Biochemist: The target is a DUF3081 family protein from Bacteroidales, and the binder is a nanobody.

Target sequence: MIRKFISYIKKQLNNQSYTYTLHENTKYVHSMYVDIDNDTNLGRVTLWDDNSCVMEILNIKTENYLLCERYEFTSFDELIEKFNNFYSILSTQ

Starting nanobody: QLQLVESGGGLVQAGGSMRLSCAASRNISVYFIGWHRQAPGKQRELVAKIIGSVPKYADSVKGRFTISRDNTKNTVYLQMNSLKVEDTAVYYCAASEAFGAGEYWGQGTQVTVSS

Computed backbone of the complex, before any changes:
Amino acid sequence: MIRKFISYIKKQLNNQSYTYTLHENTKYVHSMYVDIDNDTNLGRVTLWDDNSCVMEILNIKTENYLLCERYEFTSFDELIEKFNNFYSILSTQ
Amino acid sequence: QLQLVESGGGLVQAGGSMRLSCAASRNISVYFIGWHRQAPGKQRELVAKIIGSVPKYADSVKGRFTISRDNTKNTVYLQMNSLKVEDTAVYYCAASEAFGAGEYWGQGTQVTVSS
């Protein structure tokens, strides 16, 4: 799940500024987070190996959350559906 | 653990200028970083902070103080111009995680503005 998400992010965000960090043991990835920000919003997606995630968006000017949600999912398609909503909100001016 | 070290404080005449530096022990691009100050007998107050490339200032320092960052040096600066006696305080560098509970403070640097 985590490696599929990394591949998706690299494809989807190839023209965008982002970073990601893996939390891993030897060859096993336990979790990751992706930081995606623009001049208006800071965004983070945290993803764990138990198919849970947290999606957070903070407006820089107001310092208020536009999104702060935890999801559990059973498929990659469910994760991507949530991510697309996250990215839509992140991109709003 | 993030460590913050302030420098550049000292004695300056009213109307003068001074630049404070805050050196961080690691990359600071993922933190809200700023300056607080505490005068004797007063509560600690936010002076300025920087998030990404967006600075914010307390009303009392707008137009006189400028915060900036150099991510290649892991350093945040506070340029203080048109200093007033009421700017006299211990100035603290502080950092907080944008998406977490971590909060980190320096030991402080004294700024004294004489009339």

Where do they meet?

Structural biologist: On target strands carrying L42, R44 and L58, and loop residues I60, K61, E63 and Y65. Numbering is sequential along each chain, with no antibody scheme. All structures and outcomes here are computed predictions, untested by experiment.

Biochemist: The binder's K56, in CDR2, forms a salt bridge with target E63, rests against K61 and hydrogen-bonds to the I60 and K61 backbone. Is K56N predicted to bind better?

Structural biologist: No, predicted worse, with no reliable placement on the target. Asparagine is probably too short, and lacks the charge, to replace those links.

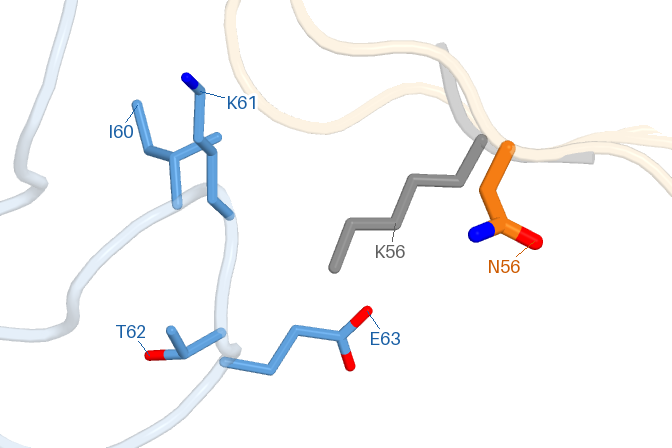
K56N beside target I60, K61, T62 and E63, with the old side chain gray, the new orange and target residues blue. The close-ups each come from a single predicted structure, whose polar contacts are dashed; the text counts only contacts that most of the models share.

Biochemist: The binder's I51, also in CDR2, touches target L42, I60 and E63. Could I51L+K56M weaken the interaction?

Structural biologist: Yes, it is predicted to, and the pose is uncertain. Methionine cannot form the salt bridge, though this pair alone cannot assign blame.

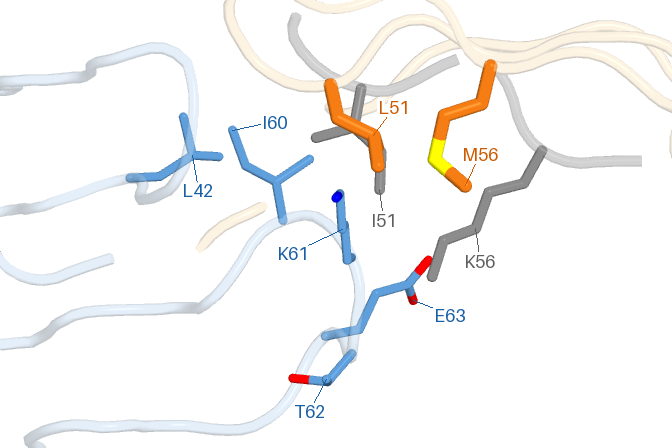
I51L+K56M near target L42, I60, K61 and E63.

Biochemist: Can I order I51L alone without worrying about losing binding?

Structural biologist: Yes, predicted binding improves, making this the running best. Leucine lies against target L42 and I60, and binder F99 gains a backbone hydrogen bond to target R44. The shifted branch may seat the binder better, and K56M now looks responsible for the previous loss.

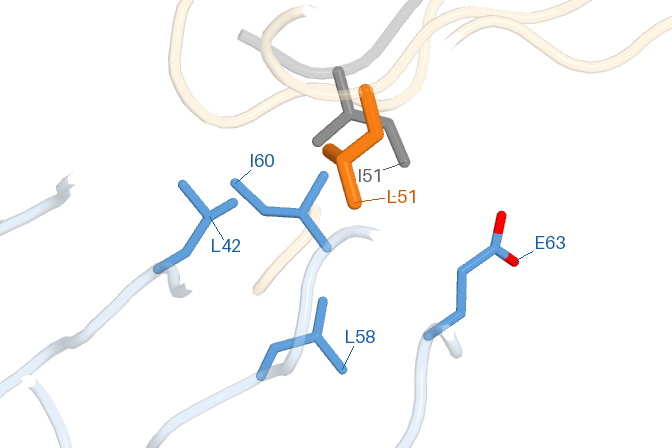
I51L among target L42, L58, I60 and E63.

Biochemist: The binder's F32, in CDR1, now contacts target L58 and E63, while L51 meets L42 and I60. How would you categorise F32Y+L51D?

Structural biologist: Strongly affinity-reducing in the prediction, with no dependable pose. Burying aspartate against hydrophobic residues is a plausible cause, but the tyrosine may contribute.

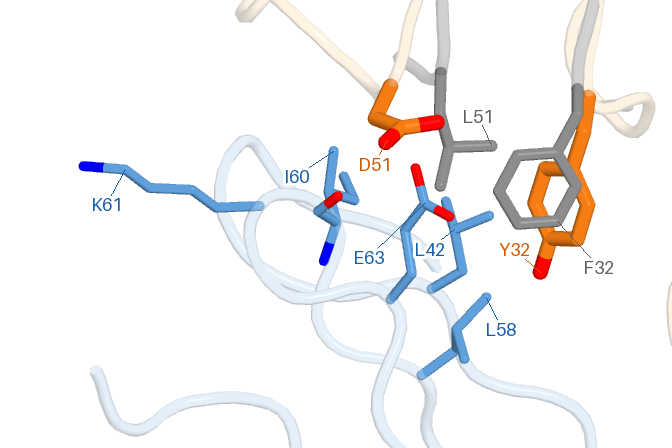
F32Y+L51D laid onto the earlier pose, near target L42, L58, I60 and E63.

Biochemist: The binder's F99, in CDR3, nestles against target L42, G43, R44, E56, L58 and Y65. Is F99M the better binder?

Structural biologist: No, predicted far worse, and its contacts are unresolved. Flexible methionine probably cannot fill this site as a flat ring does.

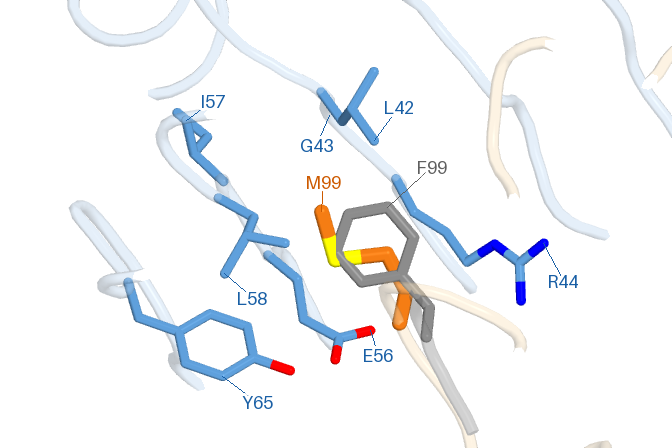
F99M among target L42, R44, E56, L58 and Y65.

Biochemist: The binder's P55, in CDR2, makes no lasting target contact. Could P55T weaken binding?

Structural biologist: Yes, weaker binding is expected. Threonine makes no lasting contact either, while binder L51 loses target L42 and binder F99 loses its hydrogen bond. Proline may hold the loop in shape.

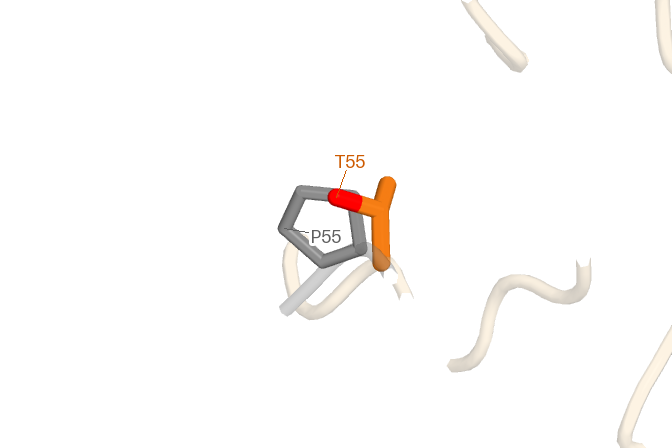
P55T, with no target residue close enough to draw.

Biochemist: The binder's G52, in CDR2, only grazes target I60. Can I safely order G52P?

Structural biologist: No, predicted binding drops sharply, leaving no convincing pose. Proline may forbid a backbone shape that glycine allows.

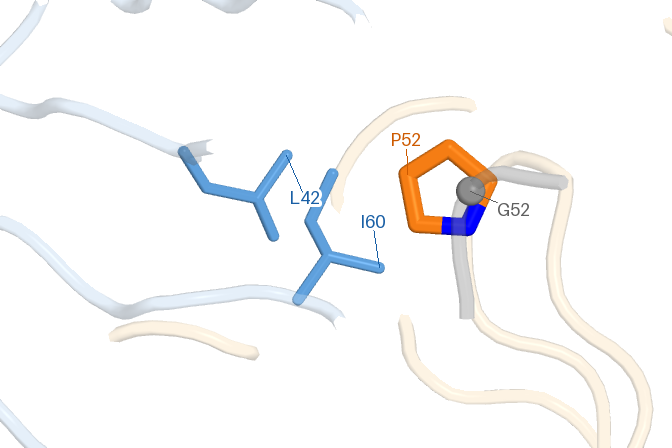
G52P near target L42 and I60.

Biochemist: Back to the binder's F99, lying against target L42, L58 and their neighbours. How does F99W classify?

Structural biologist: As strongly affinity-reducing, by prediction. No clear binding mode emerges; the double ring is perhaps too large for the space.

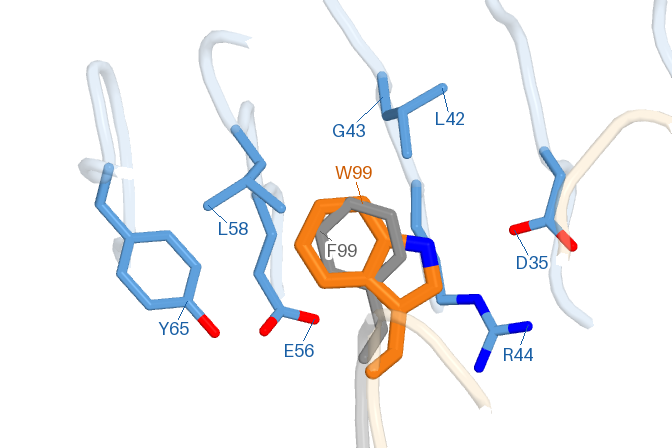
F99W among target D35, L42, R44, L58 and Y65.

Biochemist: Is F99D, at that same spot, predicted to bind better?

Structural biologist: No, predicted far worse, without a trustworthy placement. Aspartate removes the hydrophobic ring and may put negative charge near target E56.

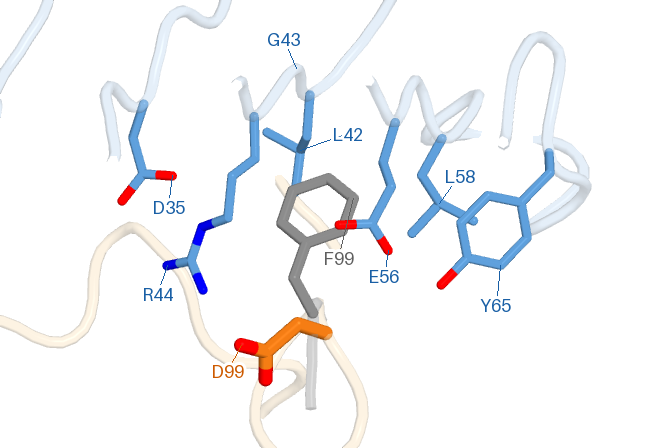
F99D laid onto the earlier pose, near target L42, R44, E56 and L58.

Biochemist: In the running best, K56 still bonds to target E63 and the K61 backbone. Could K56L weaken the interaction?

Structural biologist: Yes, the predicted loss is large and the pose unsettled. Leucine can make neither polar link, which fits the asparagine and methionine results.

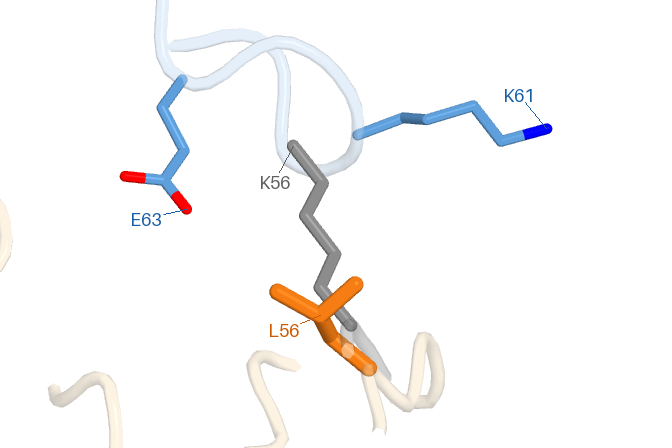
K56L beside target K61 and E63.

Biochemist: The binder's A98, in CDR3, lightly brushes target L42, L58 and Y65. Can I order A98L without losing binding?

Structural biologist: No, binding is expected to fall steeply. The mutant cannot be placed with confidence; leucine may be too long for the gap.

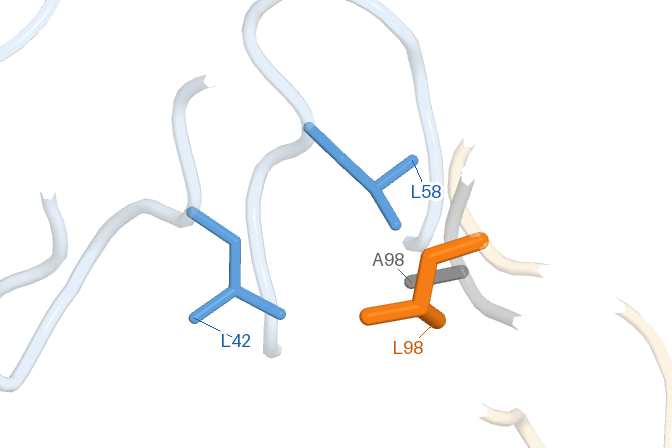
A98L beside target L42 and L58.

Biochemist: F99Y adds a hydroxyl to the binder ring that meets target R44, E56 and Y65. Which category is that?

Structural biologist: Predicted affinity-reducing, by a wide margin, with no reliable pose. The hydroxyl may crowd the site or be buried without a partner.

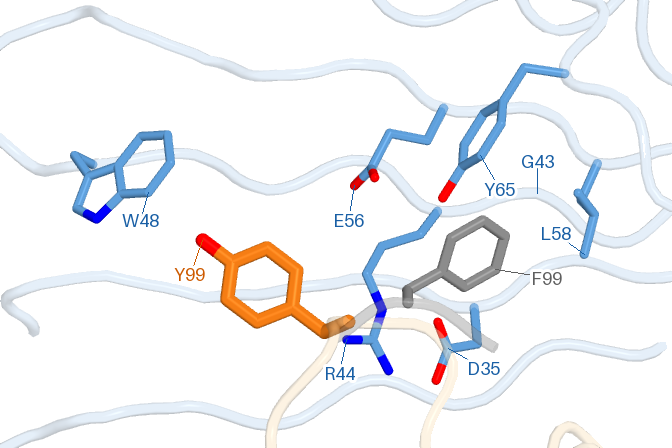
F99Y laid onto the earlier pose, near target R44, W48, E56 and Y65.

Biochemist: K56R+A98L changes both the binder's partner for target E63 and its alanine near L42 and L58. Is this mutant better?

Structural biologist: No, predicted far worse, and its contacts are unclear. A98L alone already does badly, so arginine's own effect stays unknown.

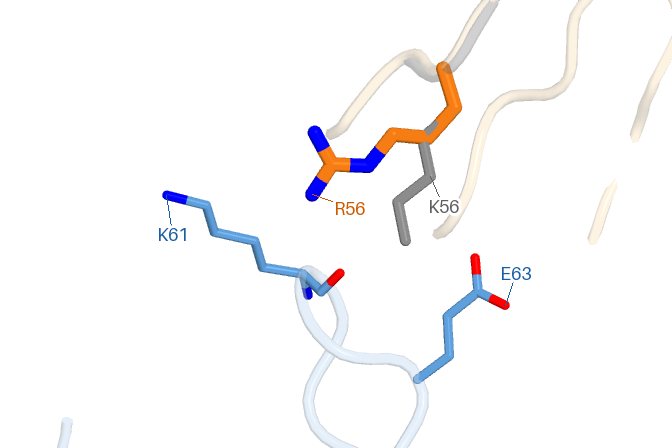
K56R laid onto the earlier pose, beside target K61 and E63.

Biochemist: Could A98V, replacing that same lightly touching alanine, weaken the interaction?

Structural biologist: Unlikely; it is predicted to strengthen it, and joins I51L in the running best. Valine presses on target L42 and L58, although binder F32 loses L58. A compact branched side chain seems to fill a gap that leucine overfills.

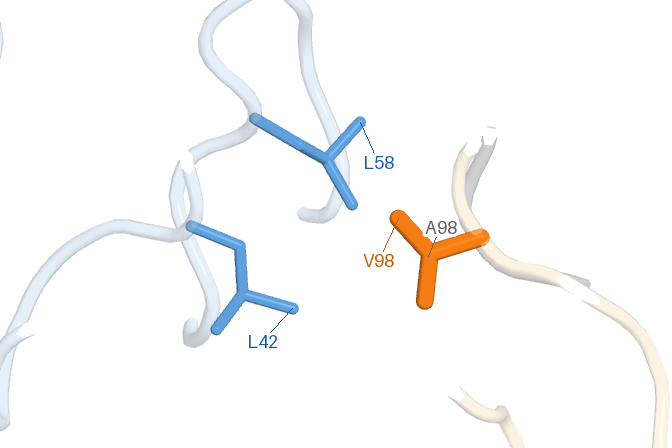
A98V beside target L42 and L58.

Biochemist: The binder's G52 still just skims target I60. Is G52Y safe to order?

Structural biologist: No, predicted binding drops. Tyrosine does rest against I60, so the contacts don't explain the loss. As with proline, the loop may prefer glycine's freedom.

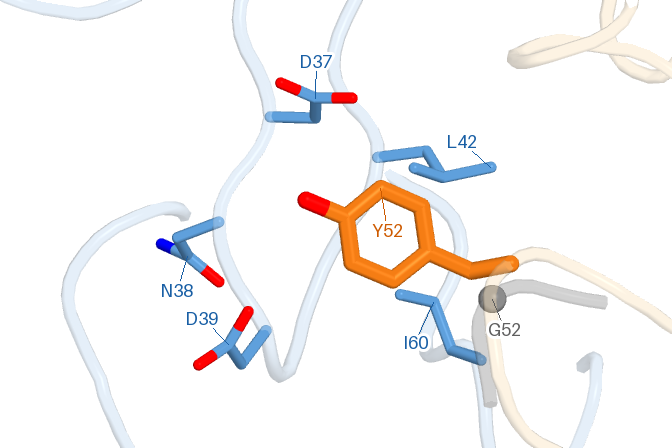
G52Y near target D37, N38, D39, L42 and I60.

Biochemist: L51A+G52Y also trims the binder leucine that touches target L42 and I60. How would you categorise it?

Structural biologist: Strongly affinity-reducing as computed, with no settled pose. It fares worse than G52Y alone, suggesting that leucine's hydrophobic bulk matters.

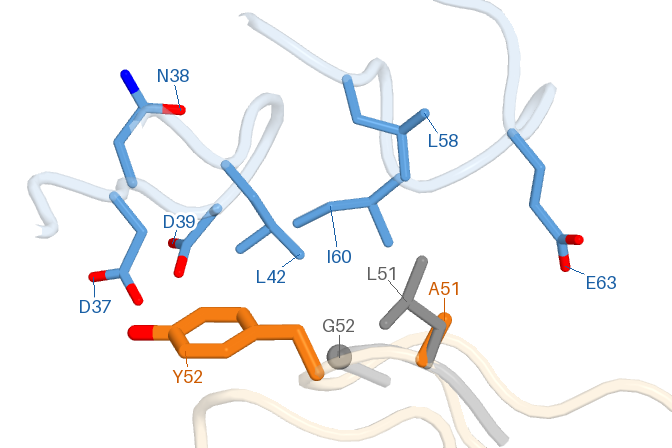
L51A+G52Y near target D37, L42, L58, I60 and E63.

Biochemist: In the binder's CDR1, V30 contacts target D35, while Y31 has no consistent partner. Is V30G+Y31M the better binder?

Structural biologist: Yes, predicted better, and both mutations enter the running best. G30 only brushes target L42 and M31 has no steady contact, so the contacts don't explain the gain, and neither mutation can take sole credit.

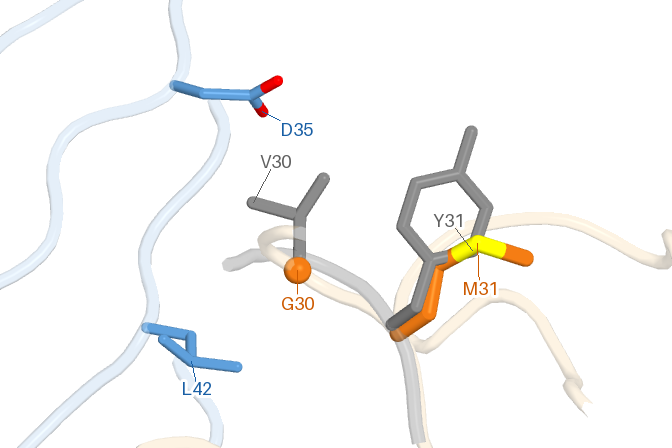
V30G+Y31M near target D35 and L42.

Biochemist: Could G30F, replacing that glycine beside target L42, weaken the interaction?

Structural biologist: Unlikely; stronger binding is predicted, and the mutation is kept. The ring spreads over target D35, I36, D37 and L42, probably extending the interface across strand surface that glycine leaves uncovered.

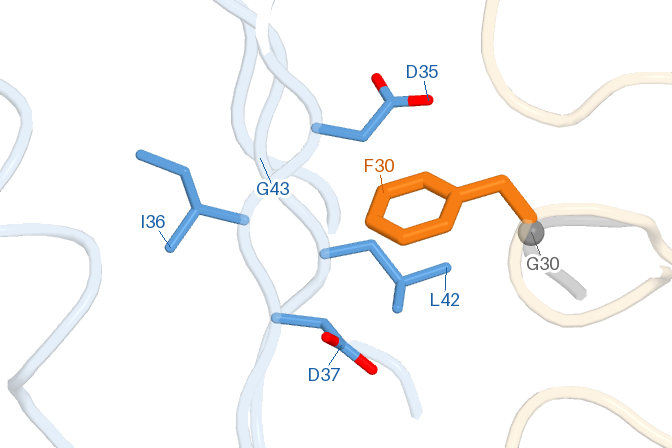
G30F beside target D35, I36, D37, L42 and G43.

Biochemist: Which design is best overall?

Structural biologist: The one carrying V30F+Y31M+I51L+A98V relative to the start. It is predicted to bind far better than the starting nanobody, with a confidently modelled interface.

Its sequence: QLQLVESGGGLVQAGGSMRLSCAASRNISFMFIGWHRQAPGKQRELVAKILGSVPKYADSVKGRFTISRDNTKNTVYLQMNSLKVEDTAVYYCAASEVFGAGEYWGQGTQVTVSS

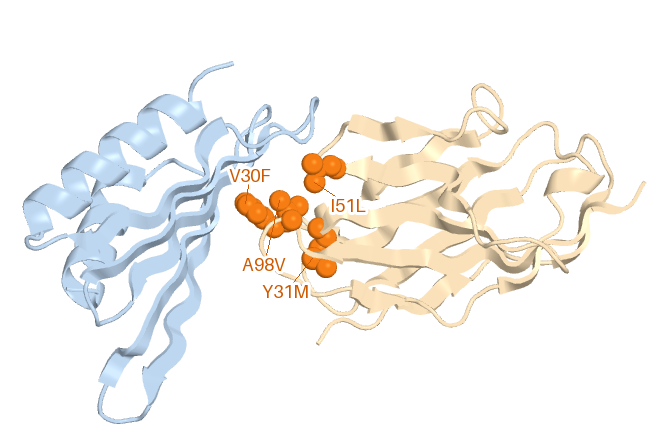
The whole final complex, with the target pale blue, the binder pale orange and side chains that differ from the start as orange spheres.

Biochemist: So what does this target want from a binder?

Structural biologist: The predictions favor closely fitted hydrophobic side chains around target L42, L58 and I60. On the binder, that means phenylalanine at 99, compact valine at 98, leucine at 51 and phenylalanine at 30, with V54 also against target I60. Beside that patch, they favor lysine at binder position 56, reaching target E63 and the K61 backbone. Binder K49 also forms a salt bridge with E63, and binder F32 rests against it, though neither is tested alone.

They disfavor replacing binder F99, even with another aromatic, as well as leucine at 98, uncharged residues at 56, and probably small or charged residues at 51. They also favor keeping binder G52 and P55, which hardly contact the target but may shape CDR2.